A tyrosine on a helix, with a nanobody's CDR3 loop gathered around it, marks this site on an AsnC/Lrp ligand-binding domain-containing protein from Rickettsia. Every structure and binding effect here is inferred by computation, not observed.

Target sequence, possibly a single domain: MKKKENEQIYKTAFQGLSYIVIRFKKIDFDIILPFIKKFINLDKSCVHIYTDSFLVNIAIMIPELREKVIPFLKKTKSPYLKEIQALNH

Starting nanobody: QVQLVESGGGLVQAGDSLRLSCAASGRTGSLRRMGWFRQAPGKERERVASIVLSSGTTDYADSVKGRFTISRDNAKRTLYLQMNTLKPEDTAVYYCAALDVLLNDYWGQGTQVTVSS

The predicted pose of the binder on its target:
Amino acid sequence: MKKKENEQIYKTAFQGLSYIVIRFKKIDFDIILPFIKKFINLDKSCVHIYTDSFLVNIAIMIPELREKVIPFLKKTKSPYLKEIQALNH
Amino acid sequence: QVQLVESGGGLVQAGDSLRLSCAASGRTGSLRRMGWFRQAPGKERERVASIVLSSGTTDYADSVKGRFTISRDNAKRTLYLQMNTLKPEDTAVYYCAALDVLLNDYWGQGTQVTVSS
């Protein structure tokens, strides 16, 4: 019960952060970094999927943050990693 | 608004094959990723396979690698799961799922797959 409530709160937070990234193409990476680190390796959790998709939004929309995001996409074994790396070239 | 409808489930014997289909309708243009999940009685729902819509890159749970194949048709509105060499432990309700760019998720009602010994 408490675990499911936490997952919903974090899903909503990642949705809001993704809206900000897509709408404004800016985000303070240092502020969100602890949030990313908390959930990056939750292997079977739906939170892992939302974290990966949020990182992909940053990498697509904010090119100057792409290199900071790539190590996290490697840790998630993101299915987007090669596509995002190709954007750097 | 996206609607997902699964079909193709049923009762089969161990070693058999089965093909699941998922028809997608509505505003599908913002979808980023689709996949299959399954839930057995008394267990948590687990990821089975997924596909990235932009690249076609696929991903599989270790328990199904080499036996299951996720794919899409030419119209890109139907998702498939080819399930070969089925085992009793594959028995579950299988759900089609989709995720859009704003991280909204969409789920089908599920289709039952039962594999007898």

Residues are numbered sequentially along each chain, not by an antibody scheme. The tyrosine is the target's Tyr50. Changes are always in the binder, and each variant is built on and compared with the best design so far.

## Variant 1: position 105

Q: What does reversing a CDR3 charge with D105R do?

A: Predicted affinity is much lower. Binder Asp105 forms a salt bridge with target Lys11 and a hydrogen bond with Tyr50, whereas the variant has no reliable pose. Arginine probably turns attraction to the lysine into repulsion.

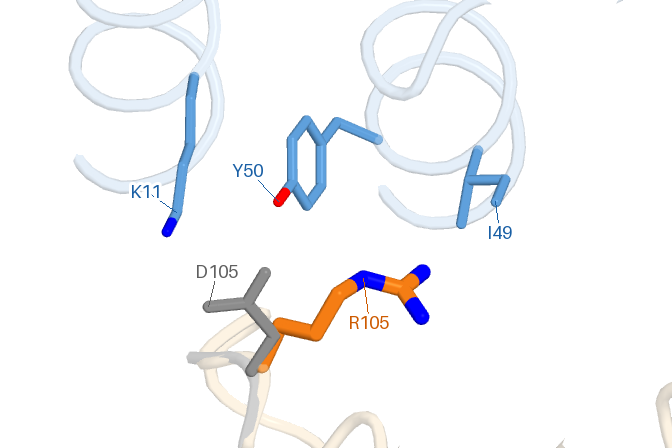
D105R laid onto the earlier design's pose, with the old side chain gray, the new one orange, and target Lys11, Ile49 and Tyr50 blue. Throughout, dashed lines are the polar contacts of just the one model drawn; the text counts only contacts that most of the models share.

## Variant 2: position 103

Q: How does L103Q, also in CDR3, fare?

A: It underperforms badly in silico. Binder Leu103 rests against target Phe14, Tyr50 and Ser53, and its backbone hydrogen-bonds to Gln15. With glutamine the binding position is uncertain, plausibly because a polar amide suits these aromatic surroundings poorly.

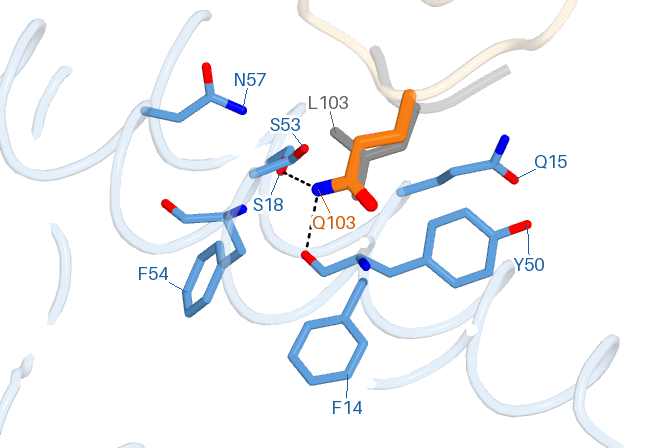
L103Q with target Phe14, Gln15, Tyr50 and Ser53.

## Variant 3: position 33

Q: In CDR1, R33K exchanges one positive residue for another. What follows?

A: The variant is a far poorer predicted binder. Binder Arg33 pairs with target Asp52 and lies against Pro79; lysine yields no dependable complex. Arginine's broad, flat guanidinium group may matter as well as its charge.

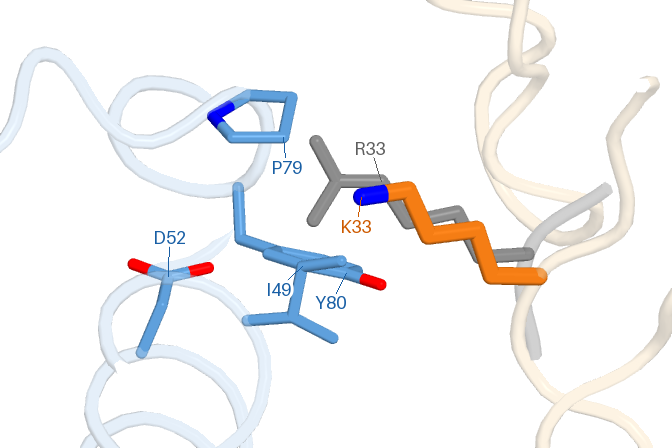
R33K with target Ile49, Asp52, Pro79 and Tyr80.

## Variant 4: positions 33 and 52

Q: What about R33N+V52Y, spanning CDR1 and CDR2?

A: Predicted affinity is far lower, and the pose is unresolved. Asparagine cannot form a salt bridge with target Asp52, and tyrosine may crowd Pro79 and Tyr80, which binder Val52 touches. Either change could be responsible.

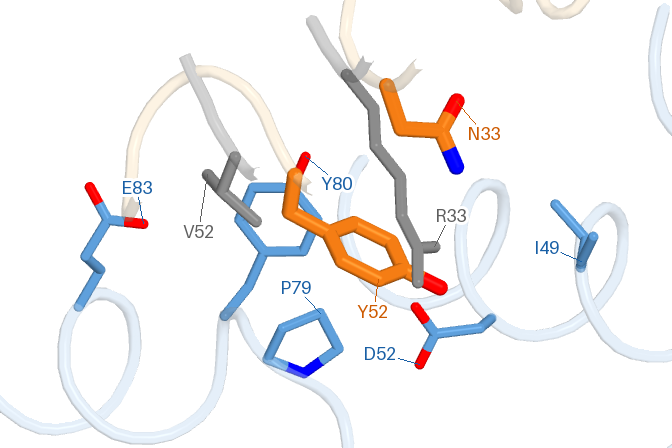
R33N+V52Y with target Asp52, Pro79 and Tyr80.

## Variant 5: position 103

Q: How does an aromatic ring, L103F, compare with leucine?

A: This is a much poorer predicted binder, with no trustworthy placement. Phenylalanine is hydrophobic too, but may be too bulky or rigid for leucine's space among target Phe14, Tyr50 and Ser53.

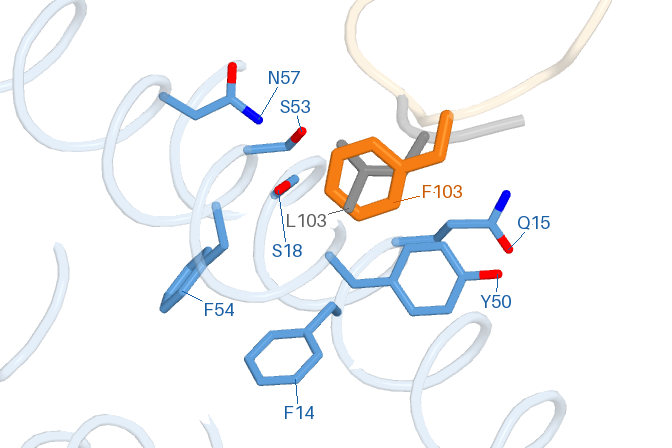
L103F with target Phe14, Tyr50, Ser53 and Phe54.

## Variant 6: positions 52 and 103

Q: What comes of V52I+L103M?

A: Predicted affinity is about the same, so neither change is kept. Binder Ile52 still touches target Pro79 and Tyr80, while flexible, nonpolar Met103 keeps leucine's contacts and also leans on Gln15. Elsewhere, new hydrogen bonds to target Gln15 may offset those lost to Tyr50 and Tyr80.

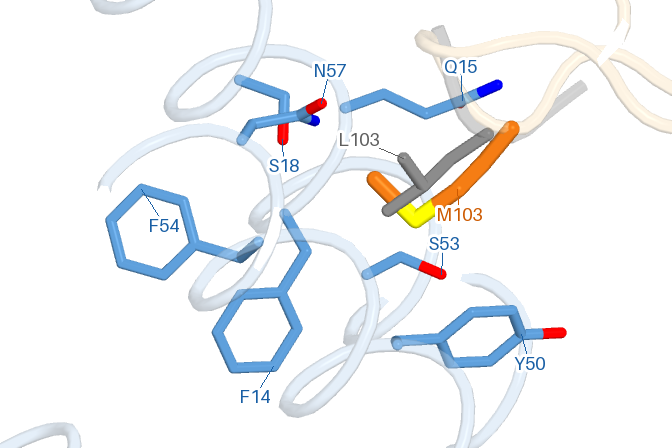
L103M with target Phe14, Gln15, Tyr50 and Ser53.

## Variant 7: position 103

Q: And a charged side chain there, L103R?

A: It underperforms by a wide margin in silico, leaving the pose in doubt. Putting a charge where leucine meets target Phe14 and Tyr50 is probably costly.

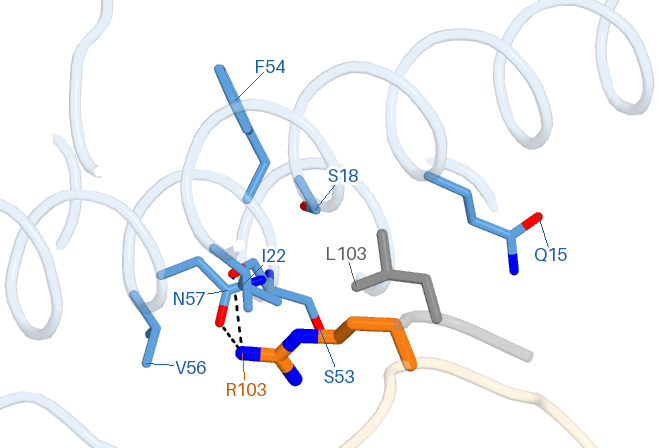
L103R with target Gln15, Ser18, Ser53 and Phe54.

## Variant 8: position 52

Q: What happens with V52S?

A: Predicted affinity is lower, and no convincing complex emerges. Serine's hydroxyl may be a poor substitute for valine's hydrocarbon against the rings of target Pro79 and Tyr80.

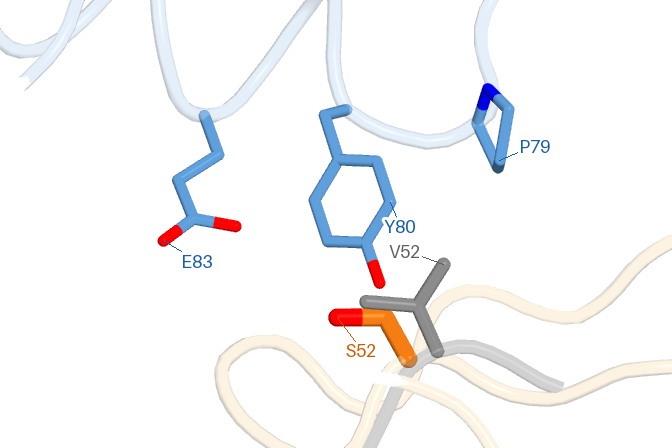
V52S with target Pro79, Tyr80 and Glu83.

## Variant 9: position 52

Q: What happens with V52A?

A: It is a better predicted binder and becomes the best design so far. Alanine still touches target Pro79 and Tyr80. Binder Arg33 now meets target Ile49, and framework Phe37 and Glu44 reach target Cys46 and Lys3. A smaller side chain that stays nonpolar may let the surfaces settle closer.

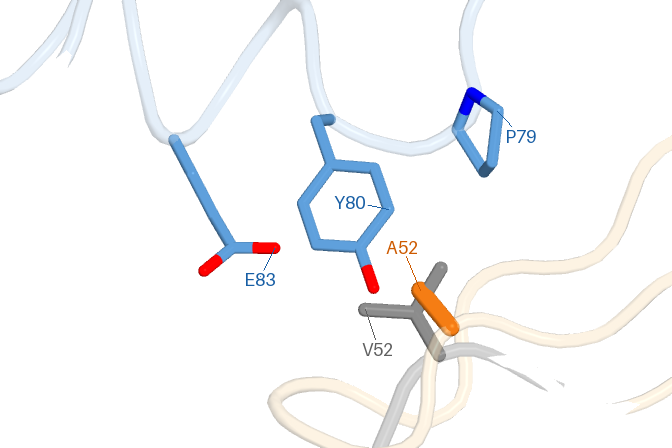
V52A with target Pro79, Tyr80 and Glu83.

## Variant 10: position 102

Q: Back in CDR3, what does L102F do?

A: It performs about equally in silico and is not kept. Binder Leu102 only grazes target Gln15, Tyr19 and Ile22, while phenylalanine sits against the last two. A salt bridge from binder Glu44 to target Lys3 disappears, perhaps cancelling the gain.

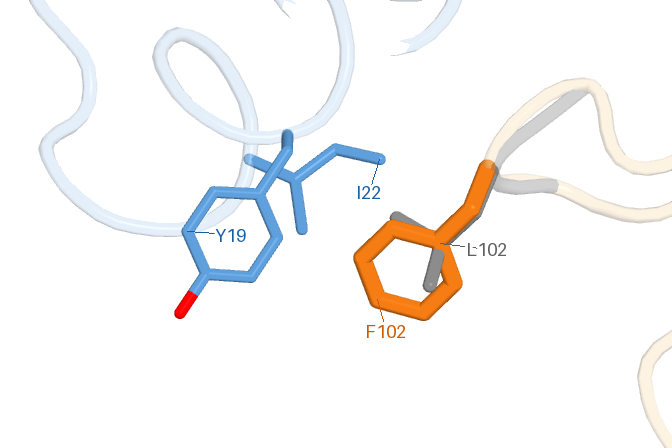
L102F with target Tyr19 and Ile22.

## Variant 11: position 99

Q: What is the effect of L99W in the same loop?

A: Predicted affinity is higher, and the change is carried forward. Leucine touches target Tyr50; tryptophan keeps that contact, extends to Ile49 and hydrogen-bonds to Tyr50. Its broad ring and NH donor seem to suit this patch, outweighing a few contacts lost elsewhere.

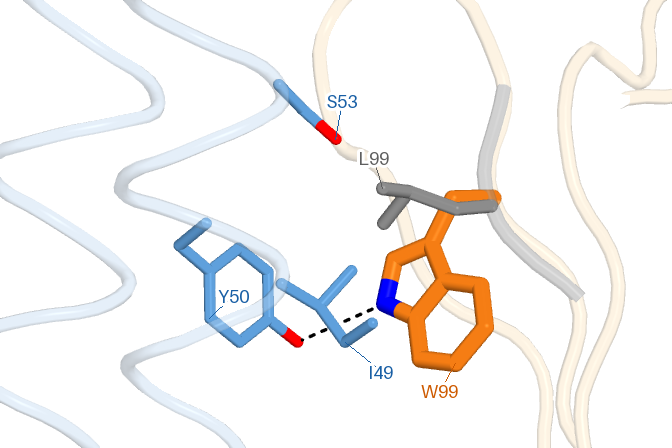
L99W with target Ile49, Tyr50 and Ser53.

## Variant 12: positions 59 and 101

Q: How does D59I+V101N, in CDR2 and CDR3, fare?

A: The pair underperforms heavily in silico. Binder Ile59 touches target Pro79 as aspartate does. Asn101 keeps the backbone hydrogen bond to target Asn57 but loses valine's contact with Ile22, and binder Arg32 loses contacts with target Ser53 and Tyr80. The two changes' effects cannot be separated.

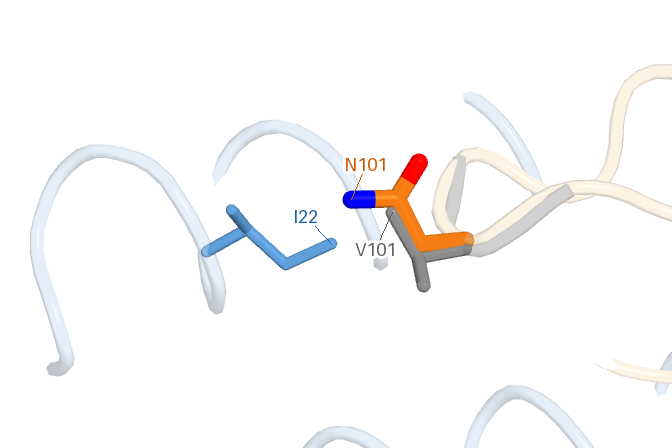
V101N with target Ile22.

## Variant 13: position 33

Q: What does the neutral amide of R33Q do?

A: Predicted affinity is much lower. Glutamine merely brushes target Ile49, giving up arginine's salt bridge to Asp52 and contact with Pro79. Binder Arg47 also loses its hold on target Asp43, Lys44 and His48, suggesting that Arg33 steadies the neighboring interface.

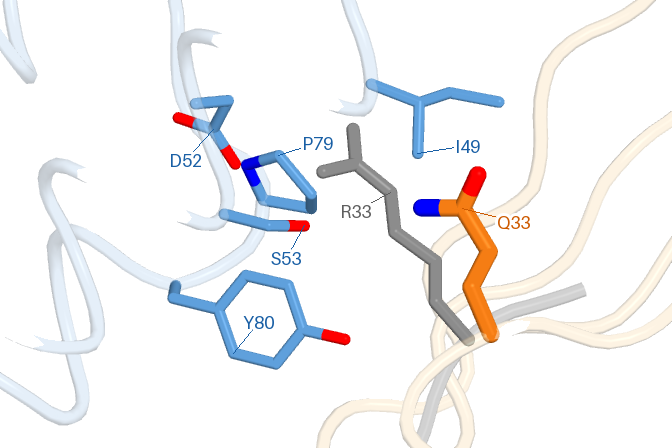
R33Q with target Ile49, Asp52 and Pro79.

## Variant 14: position 55

Q: What follows when S55G removes a CDR2 side chain?

A: The result is a poorer predicted binder. Serine touches and hydrogen-bonds to target Glu83, while glycine makes no lasting contact. The missing hydroxyl is a likely cause, though glycine may also loosen the loop.

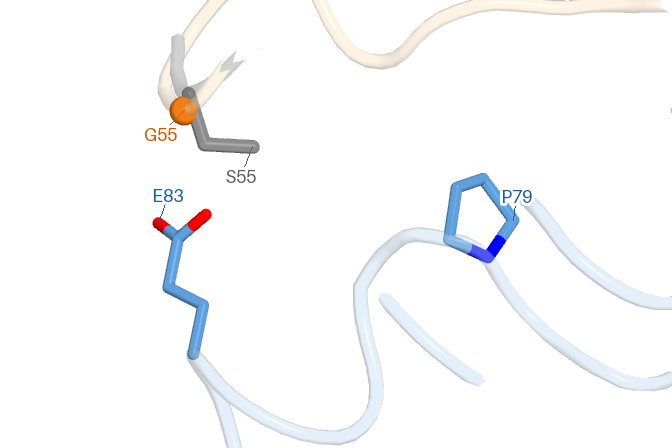
S55G with target Pro79 and Glu83.

## Variant 15: positions 101 and 103

Q: What comes of V101D+L103G?

A: Predicted affinity is far lower, with no credible pose. Aspartate brings a charge where valine meets target Ile22, and glycine removes the side chain lying against Phe14 and Tyr50. Either could account for the drop.

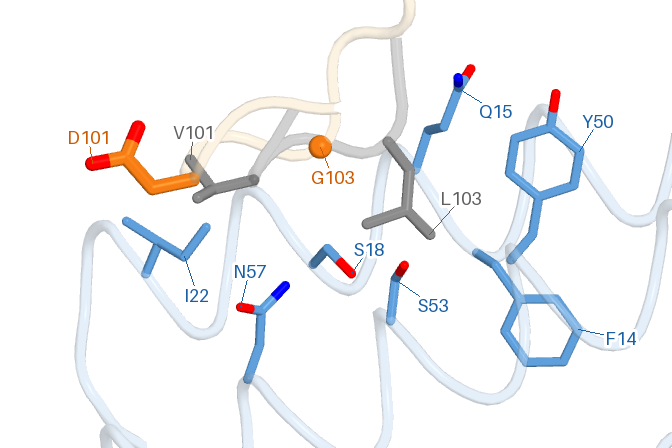
V101D+L103G with target Phe14, Ile22, Tyr50 and Asn57.

## Variant 16: positions 101 and 102

Q: What comes of V101R+L102F?

A: It outperforms the best design so far in silico, and both changes are kept. Binder Arg101 retains valine's contact with target Ile22 and backbone hydrogen bond to Asn57. Phe102 touches target Tyr19 and Ile22, as leucine does in the preceding best design. These contacts do not explain the gain.

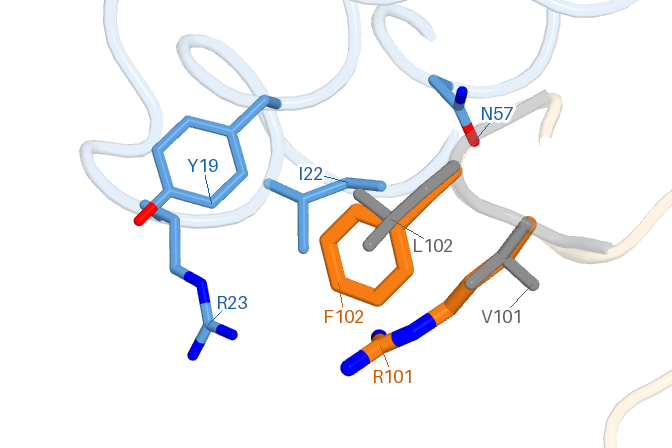
V101R+L102F with target Tyr19, Ile22, Arg23 and Asn57.

## Variant 17: position 102

Q: What if F102L restores the leucine?

A: Predicted affinity is essentially unchanged, and phenylalanine stays. Leucine keeps the contact with target Ile22 but not Tyr19. Since this variant retains binder Arg101, the previous gain appears to come mainly from V101R.

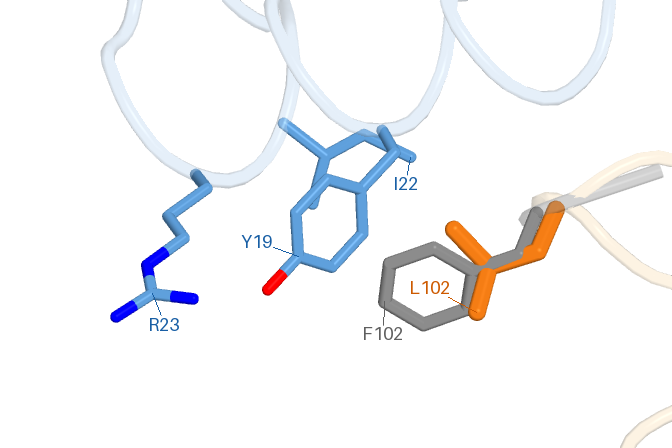
F102L with target Tyr19, Ile22 and Arg23.

## Variant 18: positions 54 and 102

Q: How does S54E+F102L compare?

A: It underperforms in silico. Binder Leu102 again loses target Tyr19, but F102L alone makes little difference, which points to S54E. Binder Ser54 and Ser55 both lose their hydrogen bonds to target Glu83, probably because the new glutamate repels it.

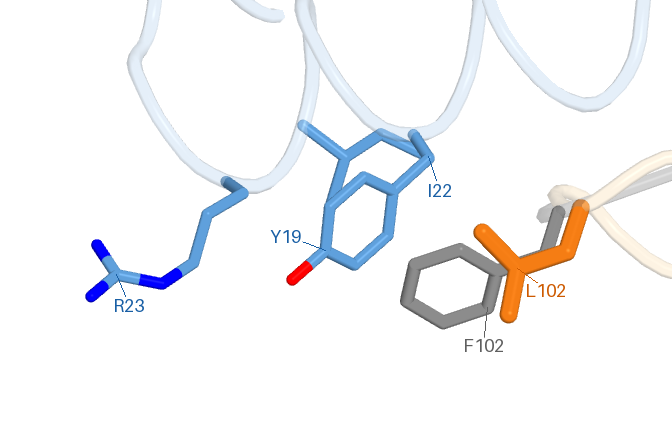
F102L with target Tyr19, Ile22 and Arg23.

## What the target wants

The best design overall carries V52A+L99W+V101R+L102F. It is a far better predicted binder than the start, with a confidently modelled interface.

Final nanobody: QVQLVESGGGLVQAGDSLRLSCAASGRTGSLRRMGWFRQAPGKERERVASIALSSGTTDYADSVKGRFTISRDNAKRTLYLQMNTLKPEDTAVYYCAAWDRFLNDYWGQGTQVTVSS

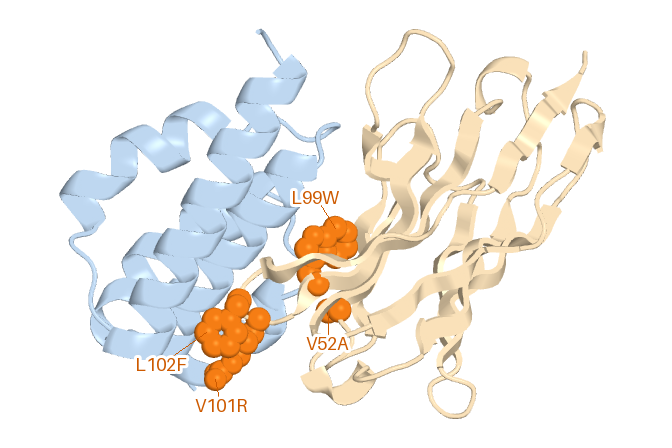
The final complex, with the target pale blue, the binder pale orange and side chains that differ from the start as orange spheres.

In CDR3, the predictions favor tryptophan at 99 against target Ile49 and Tyr50, and aspartate at 105 facing Lys11. Position 103 needs a nonpolar, non-aromatic side chain beside target Phe14 and Tyr50: leucine, or possibly methionine. Arginine is favored at 101, for unclear reasons, while 102 accepts leucine or phenylalanine.

In the other loops, they favor arginine at 33 for target Asp52, a small nonpolar alanine at 52 against Pro79 and Tyr80, and serines at 54 and 55 for Glu83. Binder Arg32 and framework Phe37 and Arg47 also contact the target, but are never varied.

The predictions argue against replacing binder Arg33, even with lysine, against serine at 52 or glycine at 55, and against polar, charged or aromatic side chains at 103. They also disfavor a positive charge facing target Lys11 and a negative one facing target Glu83.